# Minibinder design against UPF0102 protein A2776_01395

The target is the bacterial UPF0102 protein A2776_01395.

Target sequence: MRIVNPVAVLGENFACEYLKNKKYKIIERNFRKKYEEIDIIAVQGSTLVFIEVKARTSGSFGSPFEGISSSKLRHLVQLAQFYKLLHPNLPDNMRIDAIGVTWSNNNNPQIEHLENISGF

Starting binder: SNEELEEIWELFTKIAFTIMEEALEYIEKNAKSEEEAHEQRMKLYQIMAQAMIEVGELLEELAKQ

All structures here are computed, and every effect on binding is a prediction drawn from them, not a measurement.

## Along the target's N-terminal region

Round 1 makes three substitutions in the binder's first helix: Glu10 to Val, Lys14 to Arg and Phe17 to Leu. Predicted binding is weaker. In the starting design, Glu10 forms a salt bridge with target Arg2, Lys14 grazes target Met1, and Phe17 rests on target Ile3, Pro6, Val9 and Leu10. The variant has no reliable docked position, so its contacts cannot be read. Losing a charge pair or an aromatic ring could each matter, and the starting design remains the current lead.

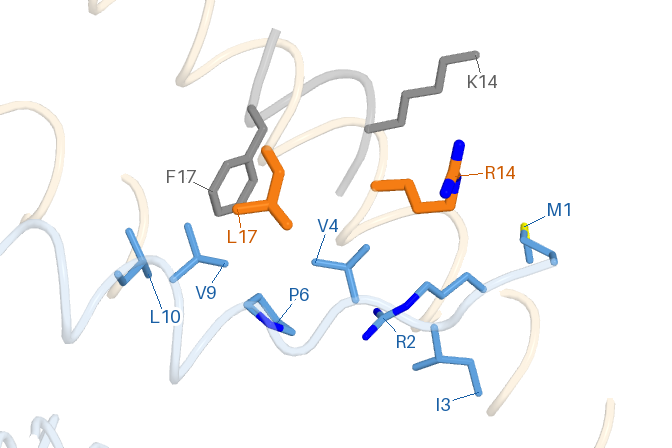
Phe17 to Leu and Lys14 to Arg near target Met1, Ile3, Pro6, Val9 and Leu10, with old side chains gray, new ones orange and target residues blue. These views use one predicted model apiece and draw its polar contacts as dashes; the text counts only contacts that most of the models share.

Round 2 changes the second helix with His38 to Ile, Ala49 to Val and Glu54 to Ser. Predicted binding is much stronger, and all three enter the current lead. Ile38 gives up histidine's hydrogen bond to target Glu17 but lies against target Glu17, Lys20 and Asn21, where it may cover the carbon portions of these polar side chains. Val49 touches target Leu10 as well as Trp103, while position 54 has no lasting contact before or after. Elsewhere, binder Glu35 gains a salt bridge to target Lys23 and binder Met42 reaches target Tyr18, though some packing on target Arg2, Pro6 and Trp103 is lost. This round cannot separate the three contributions.

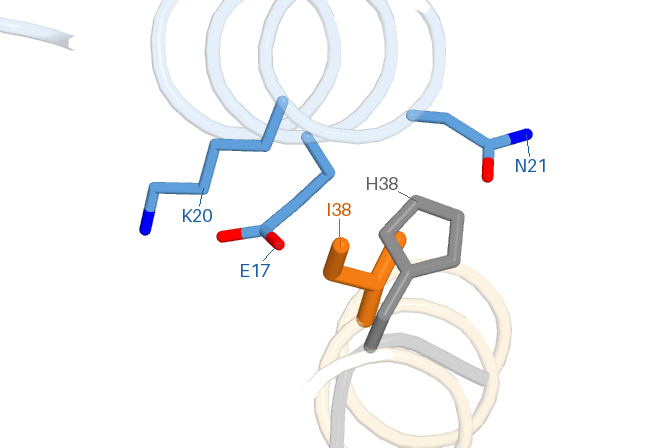
His38 to Ile beside target Glu17, Lys20 and Asn21.

In round 3, Glu21 to Asp leaves predicted binding unchanged. Neither side chain at this first-helix position keeps contact with the target, and the charge is the same. The substitution is not kept.

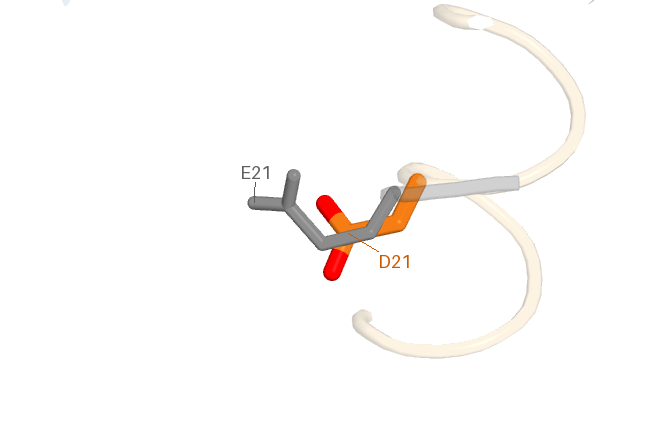
Glu21 to Asp, with no target residue near enough to draw.

Round 4 tries Thr13 to Val in the first helix, and predicted binding is improved. Threonine only brushes target Ile3 and Pro6, whereas valine packs against both. Replacing a hydroxyl with a methyl preserves the branched shape and probably suits these nonpolar neighbors better. Val13 joins the current lead.

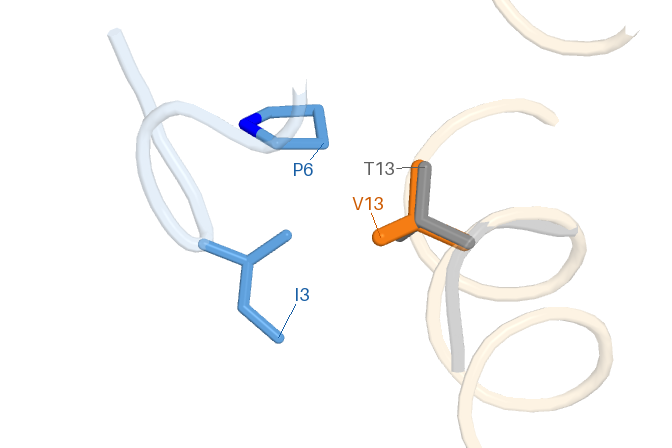
Thr13 to Val beside target Ile3 and Pro6.

## The aromatic center and its rim

Round 5 substitutes Glu39 to Gln in the second helix, with no appreciable change in predicted binding. Glutamate has no stable partner, and glutamine merely skims target Asn21. Binder Met20 loses its contact with target Leu10 at no evident cost. The current lead keeps Glu39.

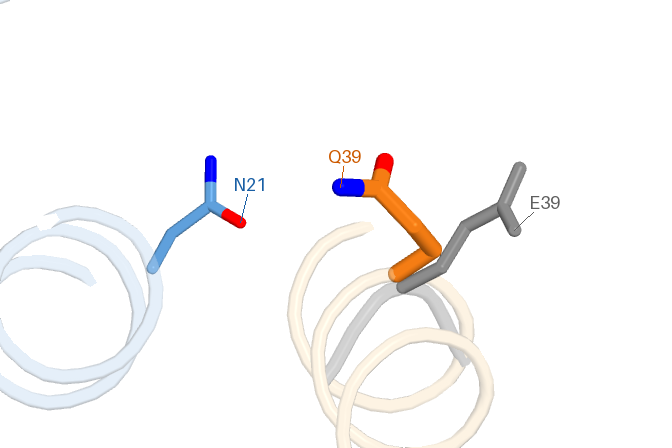
Glu39 to Gln near target Asn21.

Tyr45 to Phe, in round 6, is predicted to be harmful and is dropped. Both rings lie on Asn13, Phe14 and Glu17 of the target's helix, so the contacts do not explain the loss. Binder Met20 again leaves target Leu10, but that was tolerated in round 5. The tyrosine hydroxyl may suit this partly polar surface, although no specific hydrogen bond is identified.

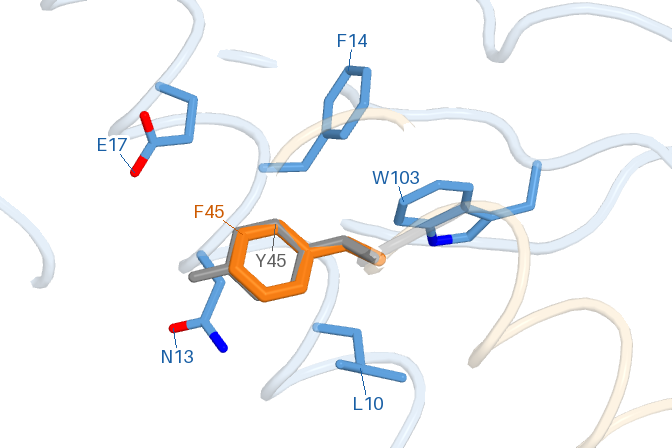
Tyr45 to Phe among target Leu10, Asn13, Phe14, Glu17 and Trp103.

Round 7 tests Phe17 to Leu alone, and predicted binding is much weaker. The binder's phenylalanine covers target Pro6, Val9 and Leu10, while leucine reaches only target Ile3. Binder Val13 and Met48 also lose their packing on target Ile3 and Leu10, respectively, and new contacts from binder Ile53 to target Trp103, Ser104 and Asn105 do not compensate. The broad ring appears to seat the first helix on this hydrophobic patch, which may also account for part of round 1. Phe17 stays.

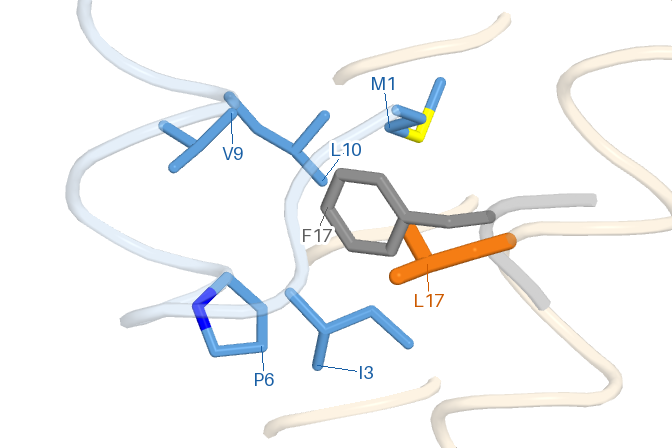
Phe17 to Leu beside target Ile3, Pro6, Val9 and Leu10.

Round 8 combines Glu6 to Asp, Met20 to Asn and Gln50 to Gly. Predicted binding is reduced, and none is kept. Binder position 6 has no steady partner in either form. Asn20 loses methionine's packing on target Leu10, and Gly50 loses glutamine's light touch on the target loop from Ser104 to Asn106. Glycine and asparagine also favor helices less than the residues they replace, so the cost could lie partly in the binder's own fold.

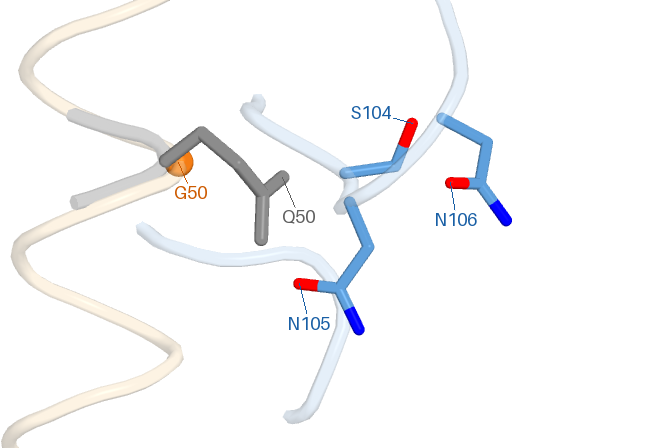
Gln50 to Gly near target Ser104, Asn105 and Asn106.

## Around target Trp103 and the charged edges

Round 9 reverses an earlier substitution with Val49 to Ala, and predicted binding is stronger. Valine touches target Leu10 and Trp103, while alanine touches only Trp103. With the smaller residue, binder Ile53 regains target Trp103 and binder Trp9 settles onto target Pro6, although binder Gln46 loses a hydrogen bond to the backbone of target Asn107. A methyl group may let the helices sit more snugly. Ala49 returns to the current lead, and the gain in round 2 now seems to have come from its other substitutions.

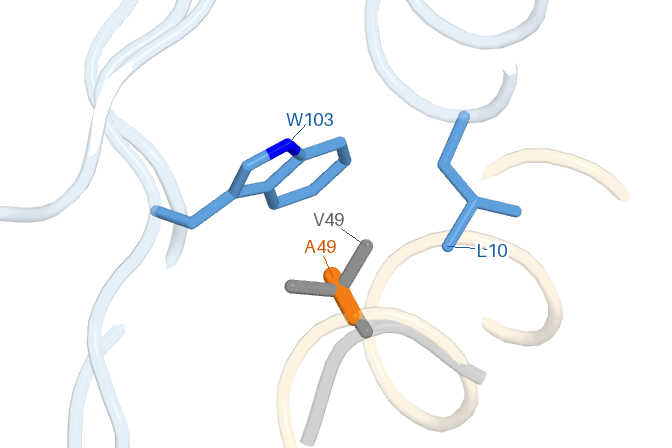
Val49 to Ala beside target Leu10 and Trp103.

Glu10 to Asp, in round 10, is predicted to be harmless but brings no gain. The shorter acid still forms the salt bridge with target Arg2, suggesting that this flexible edge accepts either length. The current lead retains Glu10.

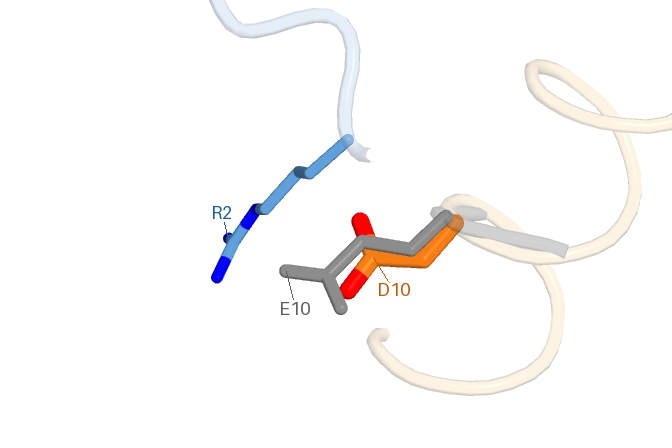
Glu10 to Asp opposite target Arg2.

Round 11 introduces Tyr45 to Phe, Ala49 to Phe and Met52 to Tyr, all in the second helix. Predicted binding is sharply reduced, and the set is discarded. Phe45 and Tyr52 each add target Leu10 to their contacts, and Phe49 reaches beyond target Trp103 to Val7 and Thr57. Meanwhile, binder Trp9 and Val13 lose target Pro6, and binder Phe17 loses target Leu10. The added bulk plausibly pries the first helix away, though Phe45 was already unfavorable alone.

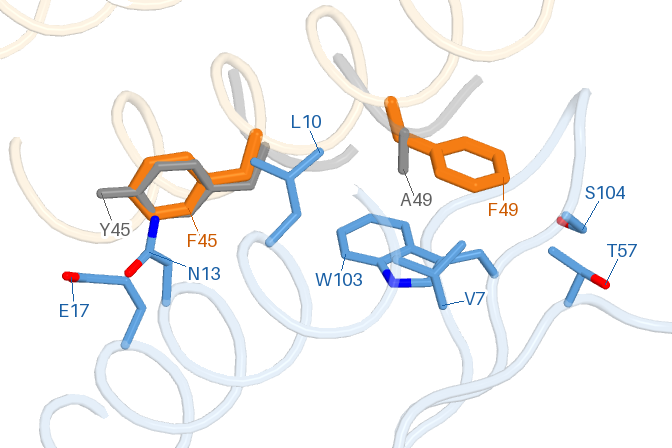
Tyr45 to Phe and Ala49 to Phe among target Val7, Leu10, Asn13, Glu17, Thr57 and Trp103.

Round 12 applies Glu35 to Ile, Ile38 to Val and Gln50 to Glu, giving weaker predicted binding. Ile35 cannot form the salt bridge with target Lys23, and the shorter Val38 no longer reaches target Asn21. In the current lead, Gln50 hydrogen-bonds to the backbone of target Ser104 and Asn105. Glutamate, which lacks the amide donor, only grazes that loop. Any of these losses could contribute, and none of the substitutions is carried forward.

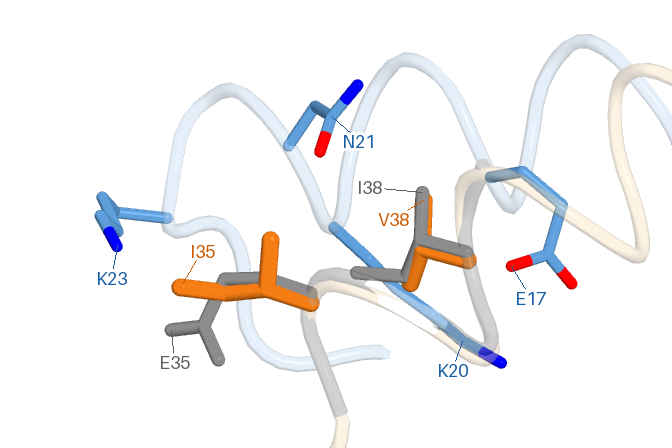
Ile38 to Val and Glu35 to Ile near target Glu17, Lys20, Asn21 and Lys23.

With Ala49 to Leu in round 13, predicted binding is reduced. Leucine keeps target Trp103 and adds target Val7 and Leu10. As with valine, touching more of the target does not help, which suggests that this site has little room to spare. Ala49 stays.

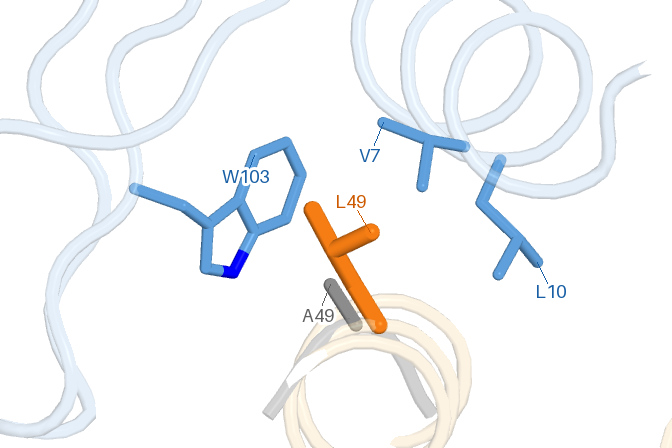
Ala49 to Leu among target Val7, Leu10 and Trp103.

## The Pro6 patch and the polar flanks

Round 14 brings together Val13 to Ile, Arg41 to Leu and Gln50 to Leu. The combination is predicted to be very harmful and is not kept. Ile13 only skims target Val4 and Pro6, where valine packed on Ile3 and Pro6. Leu41 still touches target Glu17 but loses the salt bridge, while also removing a positive charge near target Lys20. Leu50 cannot make glutamine's hydrogen bonds to the target loop. The binder shifts, and its Phe17 leaves target Ile3 and Pro6. Losing polar anchors may contribute to that movement, but no single cause is isolated.

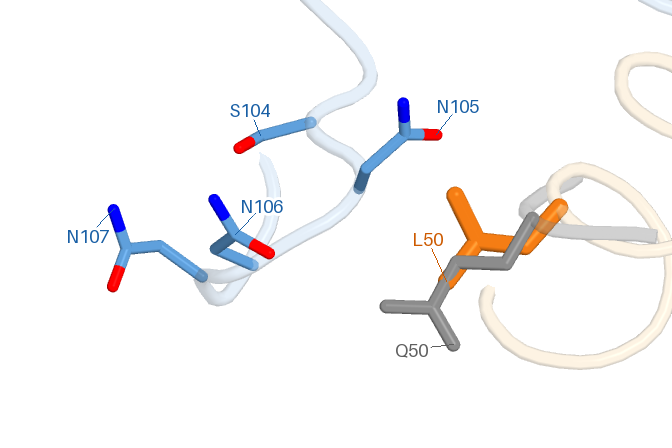
Gln50 to Leu beside the target loop from Ser104 to Asn107.

In round 15, Val13 to Ile, Phe17 to Tyr and Glu34 to Ala make predicted binding far weaker. Ile13 keeps target Pro6 but loses Ile3. Tyr17 packs on target Pro6 and hydrogen-bonds to its backbone, yet gives up target Ile3, Val9 and Leu10. Ala34 loses only a faint contact with target Lys20. The new hydrogen bond seems a poor exchange for hydrophobic coverage, though Ile13 may share the cost. The current lead stands.

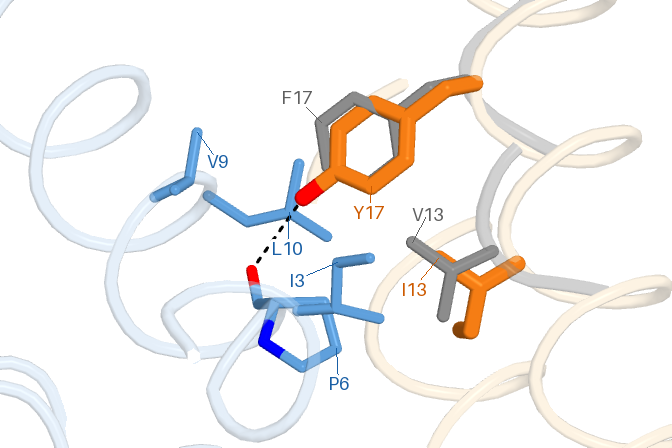
Phe17 to Tyr and Val13 to Ile beside target Ile3, Pro6, Val9 and Leu10.

Round 16 reverses a charge with Glu57 to Lys, and predicted binding is unchanged. Both residues only brush target Asn105 from the far end of the second helix, so charge seems to matter little here. Glu57 is retained.

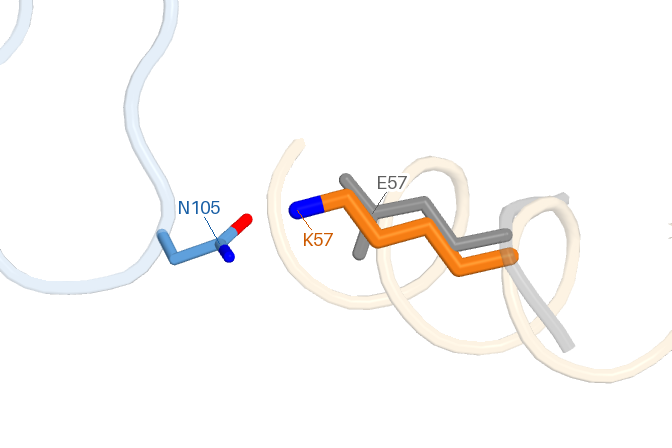
Glu57 to Lys near target Asn105.

Round 17 tries Glu34 to Ile, which is predicted to be neutral. Glutamate's marginal contact with target Lys20 disappears, suggesting that it contributed little. The substitution is not adopted.

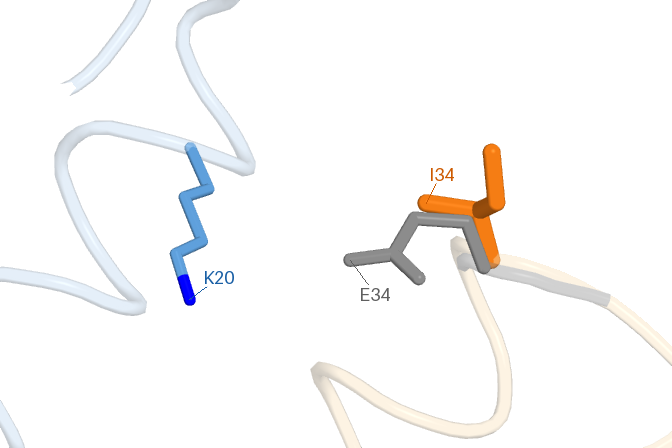
Glu34 to Ile near target Lys20.

## The whole interface

The best design is the lead from round 9, with much stronger predicted binding than the start. It carries Thr13 to Val, His38 to Ile and Glu54 to Ser.

Final binder: SNEELEEIWELFVKIAFTIMEEALEYIEKNAKSEEEAIEQRMKLYQIMAQAMISVGELLEELAKQ

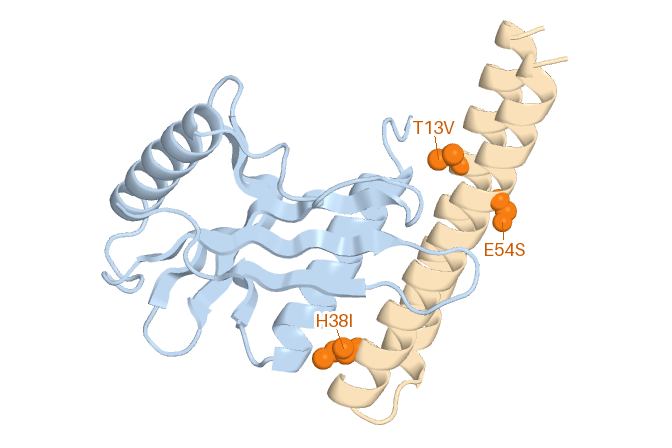
The final complex, with the target pale blue, the binder pale orange and side chains that differ from the start as orange spheres.

The predictions favor close nonpolar coverage of target Ile3, Pro6, Val9 and Leu10. Binder Phe17 is central, supported by a compact Val13, with Trp9, Met48 and Met52 completing the patch. Along the target's helix, they favor Tyr over Phe at binder position 45, with Met42 and Ile38 packing nearby, although Ile38 was never tested alone. Against target Trp103, they favor a small Ala49, with binder Ile53 beside it.

The favored design also keeps polar partners at the edges: an acid at binder position 10 for target Arg2, Glu35 for target Lys23, Arg41 for target Glu17, and Gln46 and Gln50 for the loop after target Trp103. Their individual importance is less certain, because they were either left alone or removed only in combinations. Binder positions 21, 34, 39 and 57 tolerate the substitutions tried. The predictions argue against shrinking Phe17, removing the Tyr45 hydroxyl, enlarging Ala49, or stripping several polar contacts at once.